# A helical minibinder against a DUF7344 domain

Burying a hydrocarbon side chain releases ordered water, but burying a charge is costly unless a partner replaces the water it loses. A site that mixes the two asks a binder to cover one and accommodate the other. The target here, a DUF7344 domain-containing protein from Haladaptatus sp. W1, presented such a site: a mostly helical surface with nonpolar side chains, a histidine and several carboxylates.

Target sequence: MVHLLQHEHHRAIISYFDQKTTDSAVFDDLVEYIVSSDLKRGAKSAERREQVTIELLHSHLPRLADADVLEYDPRSETVRYWGNS

Starting binder, 79 residues: PPSLEEVKEKIEEIIEKIVEEYKKNRPNDDESYTKLFLEMLSRGYSIIENLPDEEKGSLFKYIIRLVARYYWGIRAERQ

Predicted structure:
Amino acid sequence: MVHLLQHEHHRAIISYFDQKTTDSAVFDDLVEYIVSSDLKRGAKSAERREQVTIELLHSHLPRLADADVLEYDPRSETVRYWGNS
Amino acid sequence: PPSLEEVKEKIEEIIEKIVEEYKKNRPNDDESYTKLFLEMLSRGYSIIENLPDEEKGSLFKYIIRLVARYYWGIRAERQ
């Protein structure tokens, strides 16, 4: 994996924190941000939210956490971003 | 139909068994972590698959929350 930016959802997560100038977000806010960015689908469908939720929890967040880009706390359901503000 | 609490208890029980079996065998690769996550999720969903659609939404969230807690806890142990 040469660049974490190859994946659309990795780009969306990084963009979310870059735009907001904040270090933390509630997990569900990230899900809604990604779902809203997908103009090709009926935004906010329950199936799309479920798919994005699953992909974030088992693939995208772990890969970004392993790269020290962010941390996720499953108890508080909070993502903390280590990028610049 | 079973109560919400009975369904949640059943979900917790099967996921805990999966976690305990994983810990006994302790695979040492990232593919096994992905398989663990998907197995917990699949087994949790099978418990609720016959429930009415309007009940599944909140139970889906419950299952994902619980699975993520175990999954991220196990990942934190791997160093």

All structures and changes in binding were computed, and none was checked by experiment. Each design was made from and compared with the reference, the best design up to that point, beginning with the starting binder.

## L41F/F60L

The binder's Leu41, on helix 2, lay against target Ile54, while Phe60, on helix 3, grazed target Glu50. Predicted binding was much weaker after their side chains were exchanged. No reliable bound arrangement emerged, so the contacts offered no explanation.

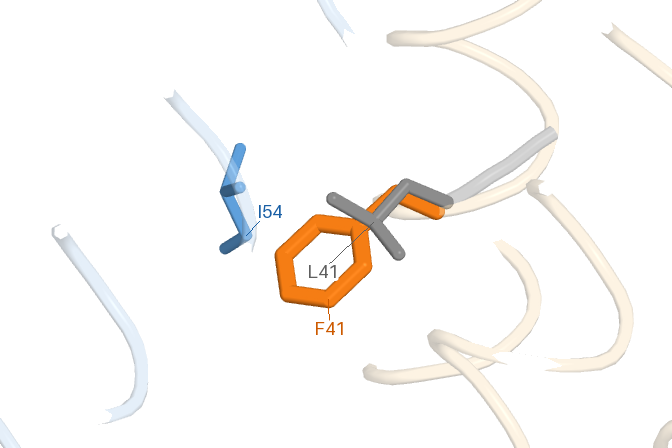
L41F beside target Ile54, with the old side chain gray, the new one orange and target residues blue. In every panel, a dashed line is a polar contact in that particular model; the description keeps to bonds found in a majority of the models.

## Y45W/R65Q/R75L

On helix 3, binder Arg65 and Arg75 formed salt bridges with target Glu77 and Asp66, and Arg75 also rested on target Pro62. Tyr45, on helix 2, brushed target Ile54. The design was predicted to bind worse, and its placement was uncertain. Neither glutamine nor leucine can form a salt bridge, so lost charge pairing may have contributed.

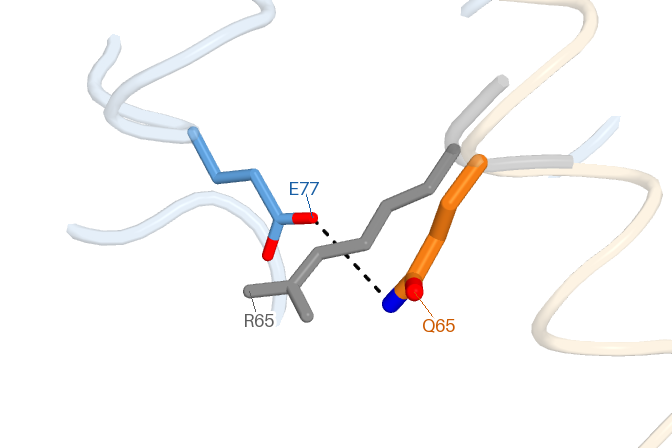
R65Q with target Glu77.

## F60M/W72M

Methionine replaced both the peripheral Phe60 and helix 3's Trp72, which lay among target Leu61, Pro62, Ala65, Tyr72 and Pro74 and hydrogen-bonded to the backbone of target Leu57. Computed binding went down, leaving no dependable model of the complex. Methionine has neither the broad face nor the NH donor of an indole, a plausible cause.

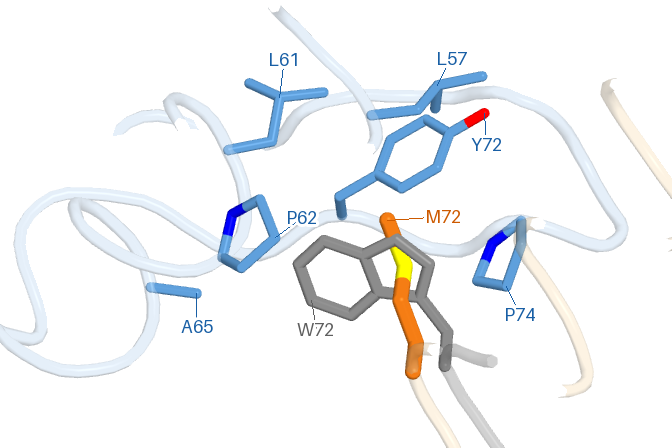
W72M among target Leu57, Leu61, Pro62, Ala65, Tyr72 and Pro74.

## F60N/Y71G

Binder Tyr71, on helix 3, leaned on target His58 and hydrogen-bonded to its backbone, whereas Phe60 only skimmed target Glu50. The pair was predicted to be very harmful, and the binder's position was unresolved. Glycine removes the side chain and tends to loosen a helix, though the asparagine could share the blame.

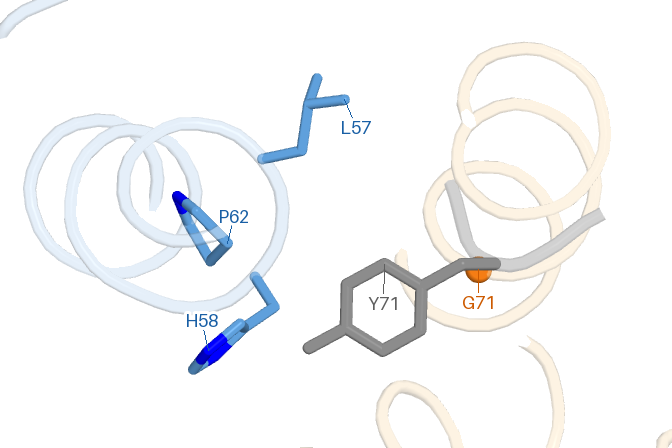
Y71G near target Leu57, His58 and Pro62.

## A68W/Y71Q

Ala68, on the binder's helix 3, sat against target Leu57, one turn from Tyr71 and its contact with target His58. These mutations were expected to reduce affinity greatly. No trustworthy complex resulted, but an indole in the space of a methyl group could have held the surfaces apart.

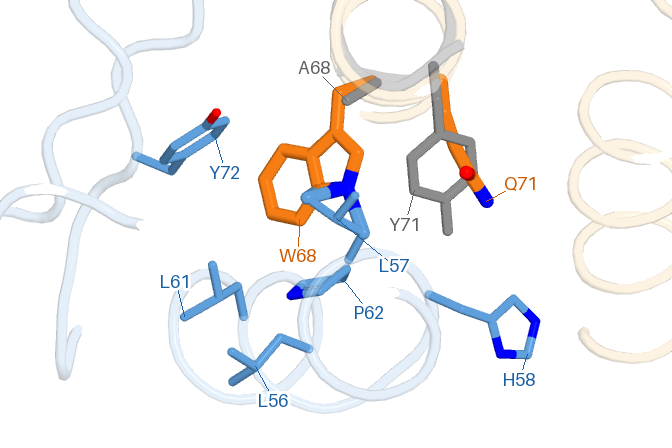
A68W/Y71Q with target Leu56, Leu57, His58, Leu61, Pro62 and Tyr72.

## L41R/Y45R

Binder Leu41 and Tyr45 both faced target Ile54, the first closely and the second at a distance. With arginine at both positions, predicted binding was weaker and the docking ambiguous. Charged groups beside a hydrocarbon may have lost water without gaining a partner.

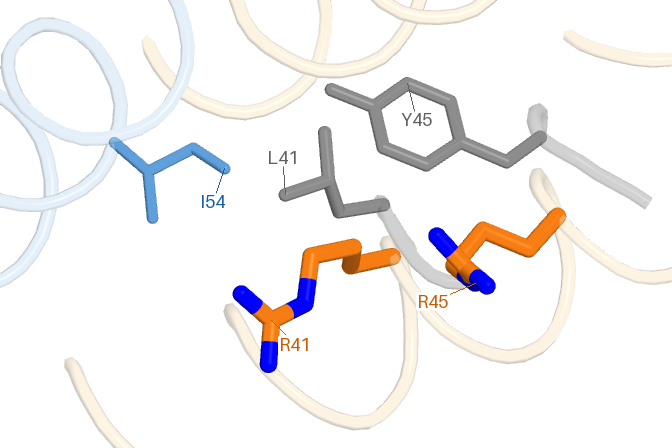
L41R/Y45R beside target Ile54.

## Y45F/R78L

This design took the hydroxyl from Tyr45, at the fringe of target Ile54, and the charge from binder Arg78, which paired with target Asp66 at the end of helix 3. It was predicted to bind worse. Without a credible bound structure, the loss could not be traced to either mutation.

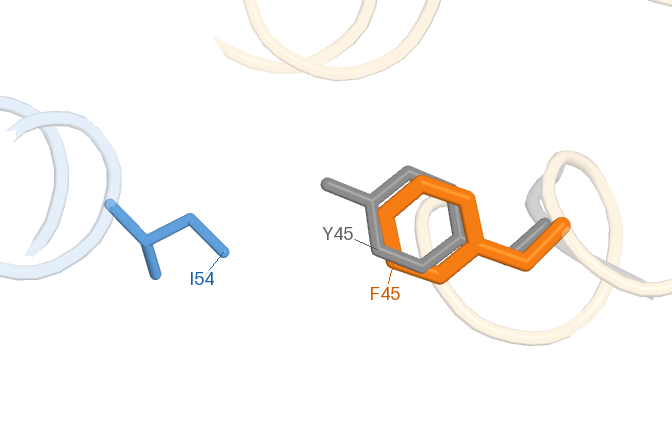
Y45F near target Ile54.

## R69L/W72E

Binder Arg69, on helix 3, lightly touched the target's Pro74 and Arg75, while Trp72 occupied the nonpolar patch around target Leu61. Computed binding fell steeply, and no well-defined complex remained. A carboxylate would suit that patch poorly and could not donate the indole's hydrogen bond.

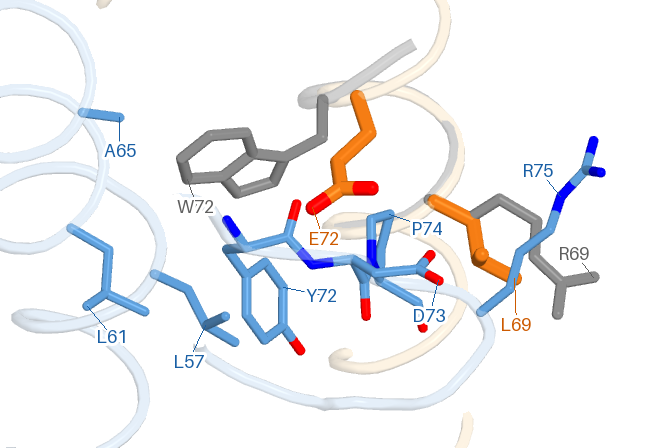
R69L/W72E laid onto the reference's bound position, with target Leu57, Leu61, Ala65, Tyr72, Asp73, Pro74 and Arg75.

## I64V/R75M

On helix 3, the binder's Ile64 met target Ile54, and Arg75 spanned target Pro62 and Asp66. The mutations were predicted to be severely harmful. The binding geometry was uncertain, but valine shortens a nonpolar contact and methionine gives up an ion pair, and either might have mattered.

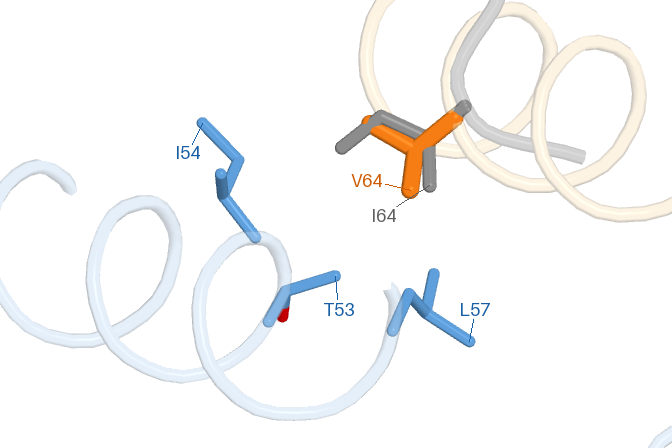
I64V with target Thr53, Ile54 and Leu57.

## F37M/R75K

Phe37, on the binder's helix 2, covered target Leu57 and His58, and Arg75 supplied a partner for target Asp66. Although both mutations were conservative, predicted binding was far weaker, with no settled placement. Preserving hydrophobicity and charge was apparently insufficient, perhaps because the flat ring or the guanidinium mattered for its shape.

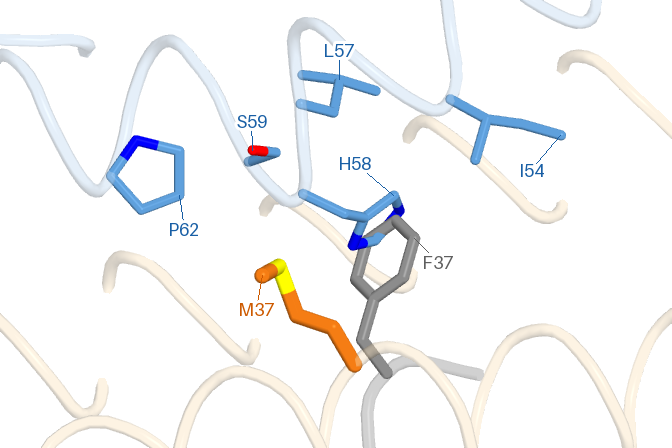
F37M near target Ile54, Leu57, His58, Ser59 and Pro62.

## I64M/A68I/R78Q

Binder Ile64 and Ala68 adjoined target Ile54 and Leu57, respectively, and Arg78 paired with target Asp66. The design was expected to reduce affinity sharply and gave no reliable complex. Crowding by a branched side chain at position 68 was one possible cause among the three changes.

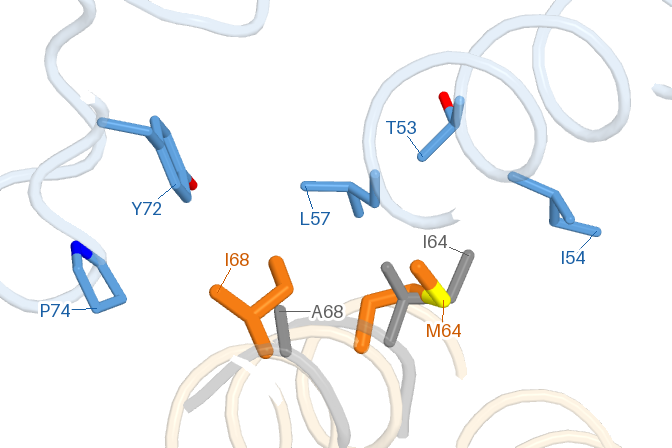
I64M/A68I with target Thr53, Ile54, Leu57, Tyr72 and Pro74.

## A68L/W72I

Ala68 and Trp72 of the binder both met target Leu57, the first by its side chain and the second through a hydrogen bond to the target backbone. Computed binding went down greatly, and the orientation was left in doubt. Two medium-sized side chains probably could not reproduce the contour of a small one beside a large one.

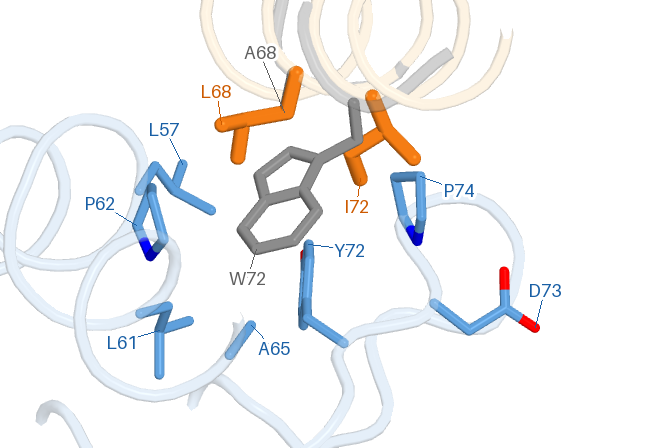
A68L/W72I superimposed on the reference's bound position, with target Leu57, Leu61, Pro62, Ala65, Tyr72, Asp73 and Pro74.

## L41Y/S46E

Binder Leu41 rested on target Ile54, whereas Ser46, also on helix 2, had no lasting contact with the target. The design was predicted to bind far better and became the reference. Tyr41 still lay on Ile54, Glu46 made no steady contact, and binder Phe60 now reached target Thr53. These modest changes did not explain so large a gain. Glutamate favors a helix more than serine does and may have steadied the binder, but its effect was not isolated.

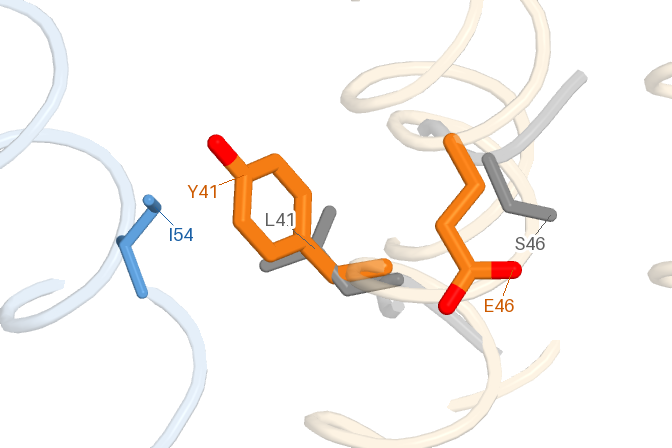
L41Y/S46E with target Ile54.

## Y41L/F60R

Position 41 returned to leucine from the tyrosine that lay on target Ile54, and arginine replaced Phe60, which by now pressed against target Glu50 and Thr53. Predicted binding was stronger, and this design, still carrying Glu46, became the reference.

Leu41 kept the Ile54 contact, and Arg60 formed a salt bridge with Glu50. Binder Tyr45 gained a hydrogen bond to the same glutamate, while Ile64 shifted from Thr53 onto Glu50 and Ile54. A cation likely suited this acidic edge better than a phenyl ring, and tyrosine at position 41 was evidently dispensable.

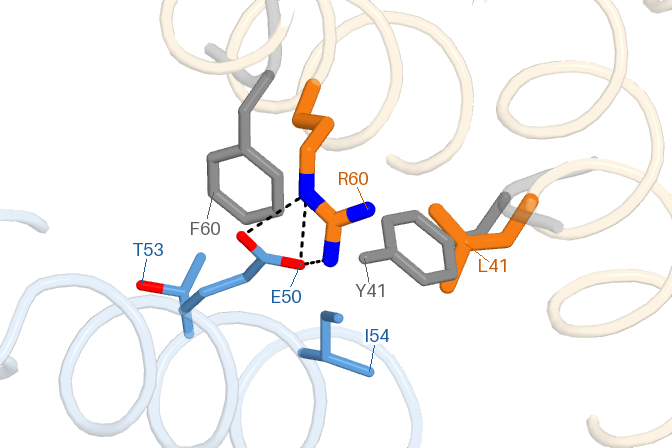
Y41L/F60R with target Glu50, Thr53 and Ile54.

## F37Y/Y45L/R69A

In the reference, binder Phe37 covered target Leu57 and His58, Tyr45 hydrogen-bonded to target Glu50, and Arg69 lay along target Pro74. The three mutations together were predicted to be very harmful. Tyr37 held His58 but not Leu57, Leu45 made no steady contact, and Ala69 scarcely reached Pro74. Binder Arg65 and Tyr71 also stopped packing against target Glu77 and His58, respectively, suggesting a general loosening of the interface.

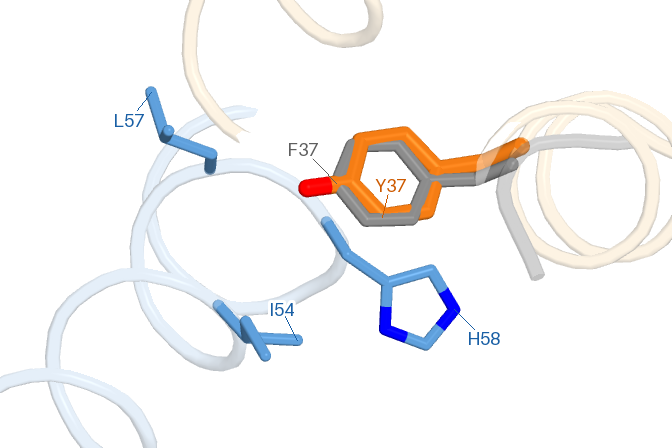
F37Y with target Ile54, Leu57 and His58.

## I64L/A68P/R78H

The binder's Ile64 touched target Glu50 and Ile54, Ala68 touched target Leu57, and Arg78 paired with target Asp66. Computed binding dropped substantially. Leu64 and Pro68 retained their predecessors' partners, while His78 lost hold of the target. Proline lacks the amide hydrogen that a helix needs, so strain in helix 3 was a reasonable suspect that the contacts alone would not reveal.

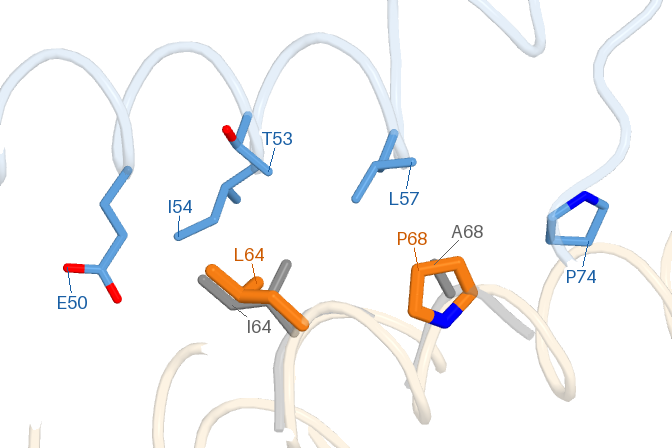
I64L/A68P with target Glu50, Thr53, Ile54, Leu57 and Pro74.

## D30S/R69Y/Y71V

Binder Asp30, on helix 2, lay close to the like charge of target Asp66. Arg69 rested on target Pro74, and Tyr71 held target His58. The combination was predicted to be harmless but no real help, and the reference stayed.

Ser30 removed the like-charge pairing, and Tyr69 lay against the target's Pro74 and Arg75. Val71 lost His58, but binder Thr34 hydrogen-bonded to that residue's backbone and Leu38 moved against it. Binder Arg78 lost its salt bridge. Gains and losses may have cancelled, with helix 2 taking over at the histidine.

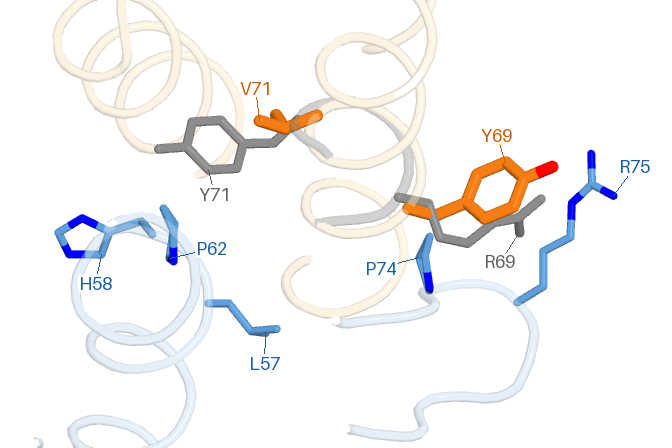
R69Y/Y71V with target Leu57, His58, Pro62, Pro74 and Arg75.

## R60V/Y71D

These mutations replaced binder Arg60, the partner of target Glu50, and Tyr71, which lay on target His58. The design was predicted to bind much worse and could not be placed with confidence. Losing an ion pair while adding a carboxylate opposite an acidic site probably compounded the cost.

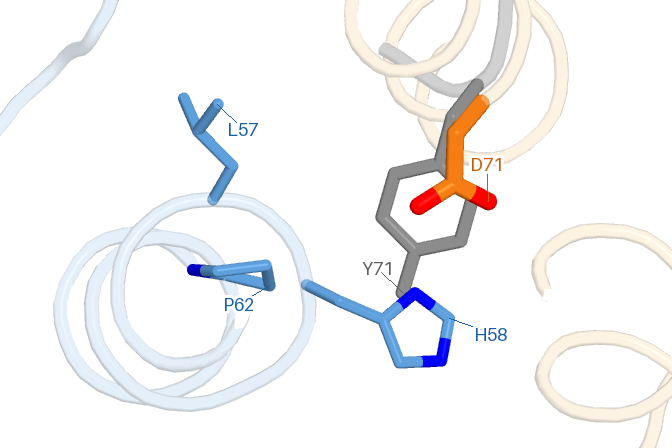
Y71D near target Leu57, His58 and Pro62.

## L38Y/Y45F/R65L

Leu38, on the binder's helix 2, only grazed target His58, and Tyr45 hydrogen-bonded to target Glu50. Binder Arg65 lay against target Phe27 and Glu77 and formed salt bridges with target Asp28 and Glu77. The design was expected to enhance affinity and became the reference.

Tyr38 spanned target Ile54 and His58, binder Phe37 also reached Ile54, and Phe45 made no steady contact. Leu65 kept the packing on Phe27 and Glu77, while binder Lys61 took over the pairing with Asp28. Near target Asp66, both the repulsion from binder Asp30 and the salt bridge from Arg78 disappeared. Broader nonpolar coverage plausibly outweighed the lost polar bonds, although no single mutation could be credited.

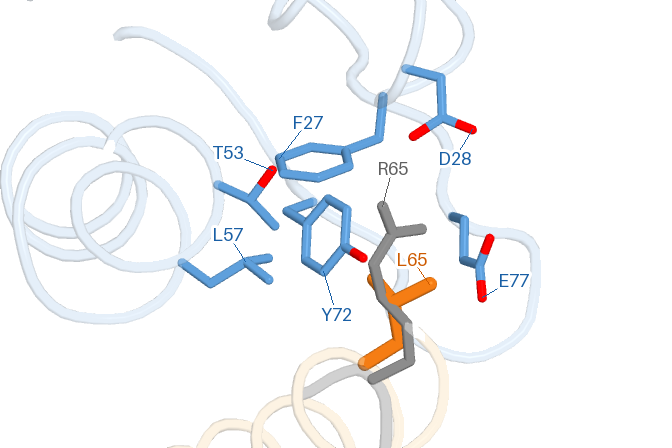
R65L with target Phe27, Asp28, Thr53, Leu57, Tyr72 and Glu77.

## The resulting binder

The best design overall carried L38Y/Y45F/S46E/F60R/R65L. Its predicted binding was far stronger than that of the starting binder, and its interface was modelled with confidence.

Final sequence: PPSLEEVKEKIEEIIEKIVEEYKKNRPNDDESYTKLFYEMLSRGFEIIENLPDEEKGSLRKYIILLVARYYWGIRAERQ

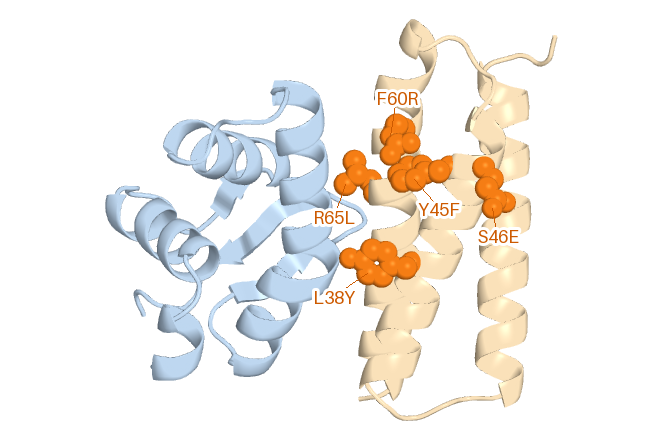
The whole final complex, with the target pale blue, the binder pale orange and the side chains that differ from the start as orange spheres.

## What the target asked of a binder

The predictions favored close nonpolar coverage of target Ile54, Leu57 and His58. Binder Phe37, Tyr38, Leu41 and Ile64 surrounded Ile54, the small Ala68 fitted against Leu57, and Thr34 and Tyr71 hydrogen-bonded at His58. Trp72 combined a broad ring over the patch around target Leu61 with a hydrogen bond to the target backbone. Binder Leu65 and Arg69 extended the packing to target Phe27 and Pro74.

Around this center, the predictions favored cations: binder Arg60 for target Glu50, Lys61 for Asp28 and Arg75 for Asp66. The salt bridges of binder Arg65 and Arg78 proved expendable in the final setting, as did the hydrogen bond of Tyr45. Glu46 accompanied the largest gain without a steady target contact.

Every design that replaced the binder's Phe37, Ile64, Ala68, Trp72 or Arg75 was predicted to bind worse. Because mutations always came in groups, these were cautions rather than proven requirements. The predictions argued against bulk or proline at position 68, smaller side chains at 72, and new charges facing the nonpolar center.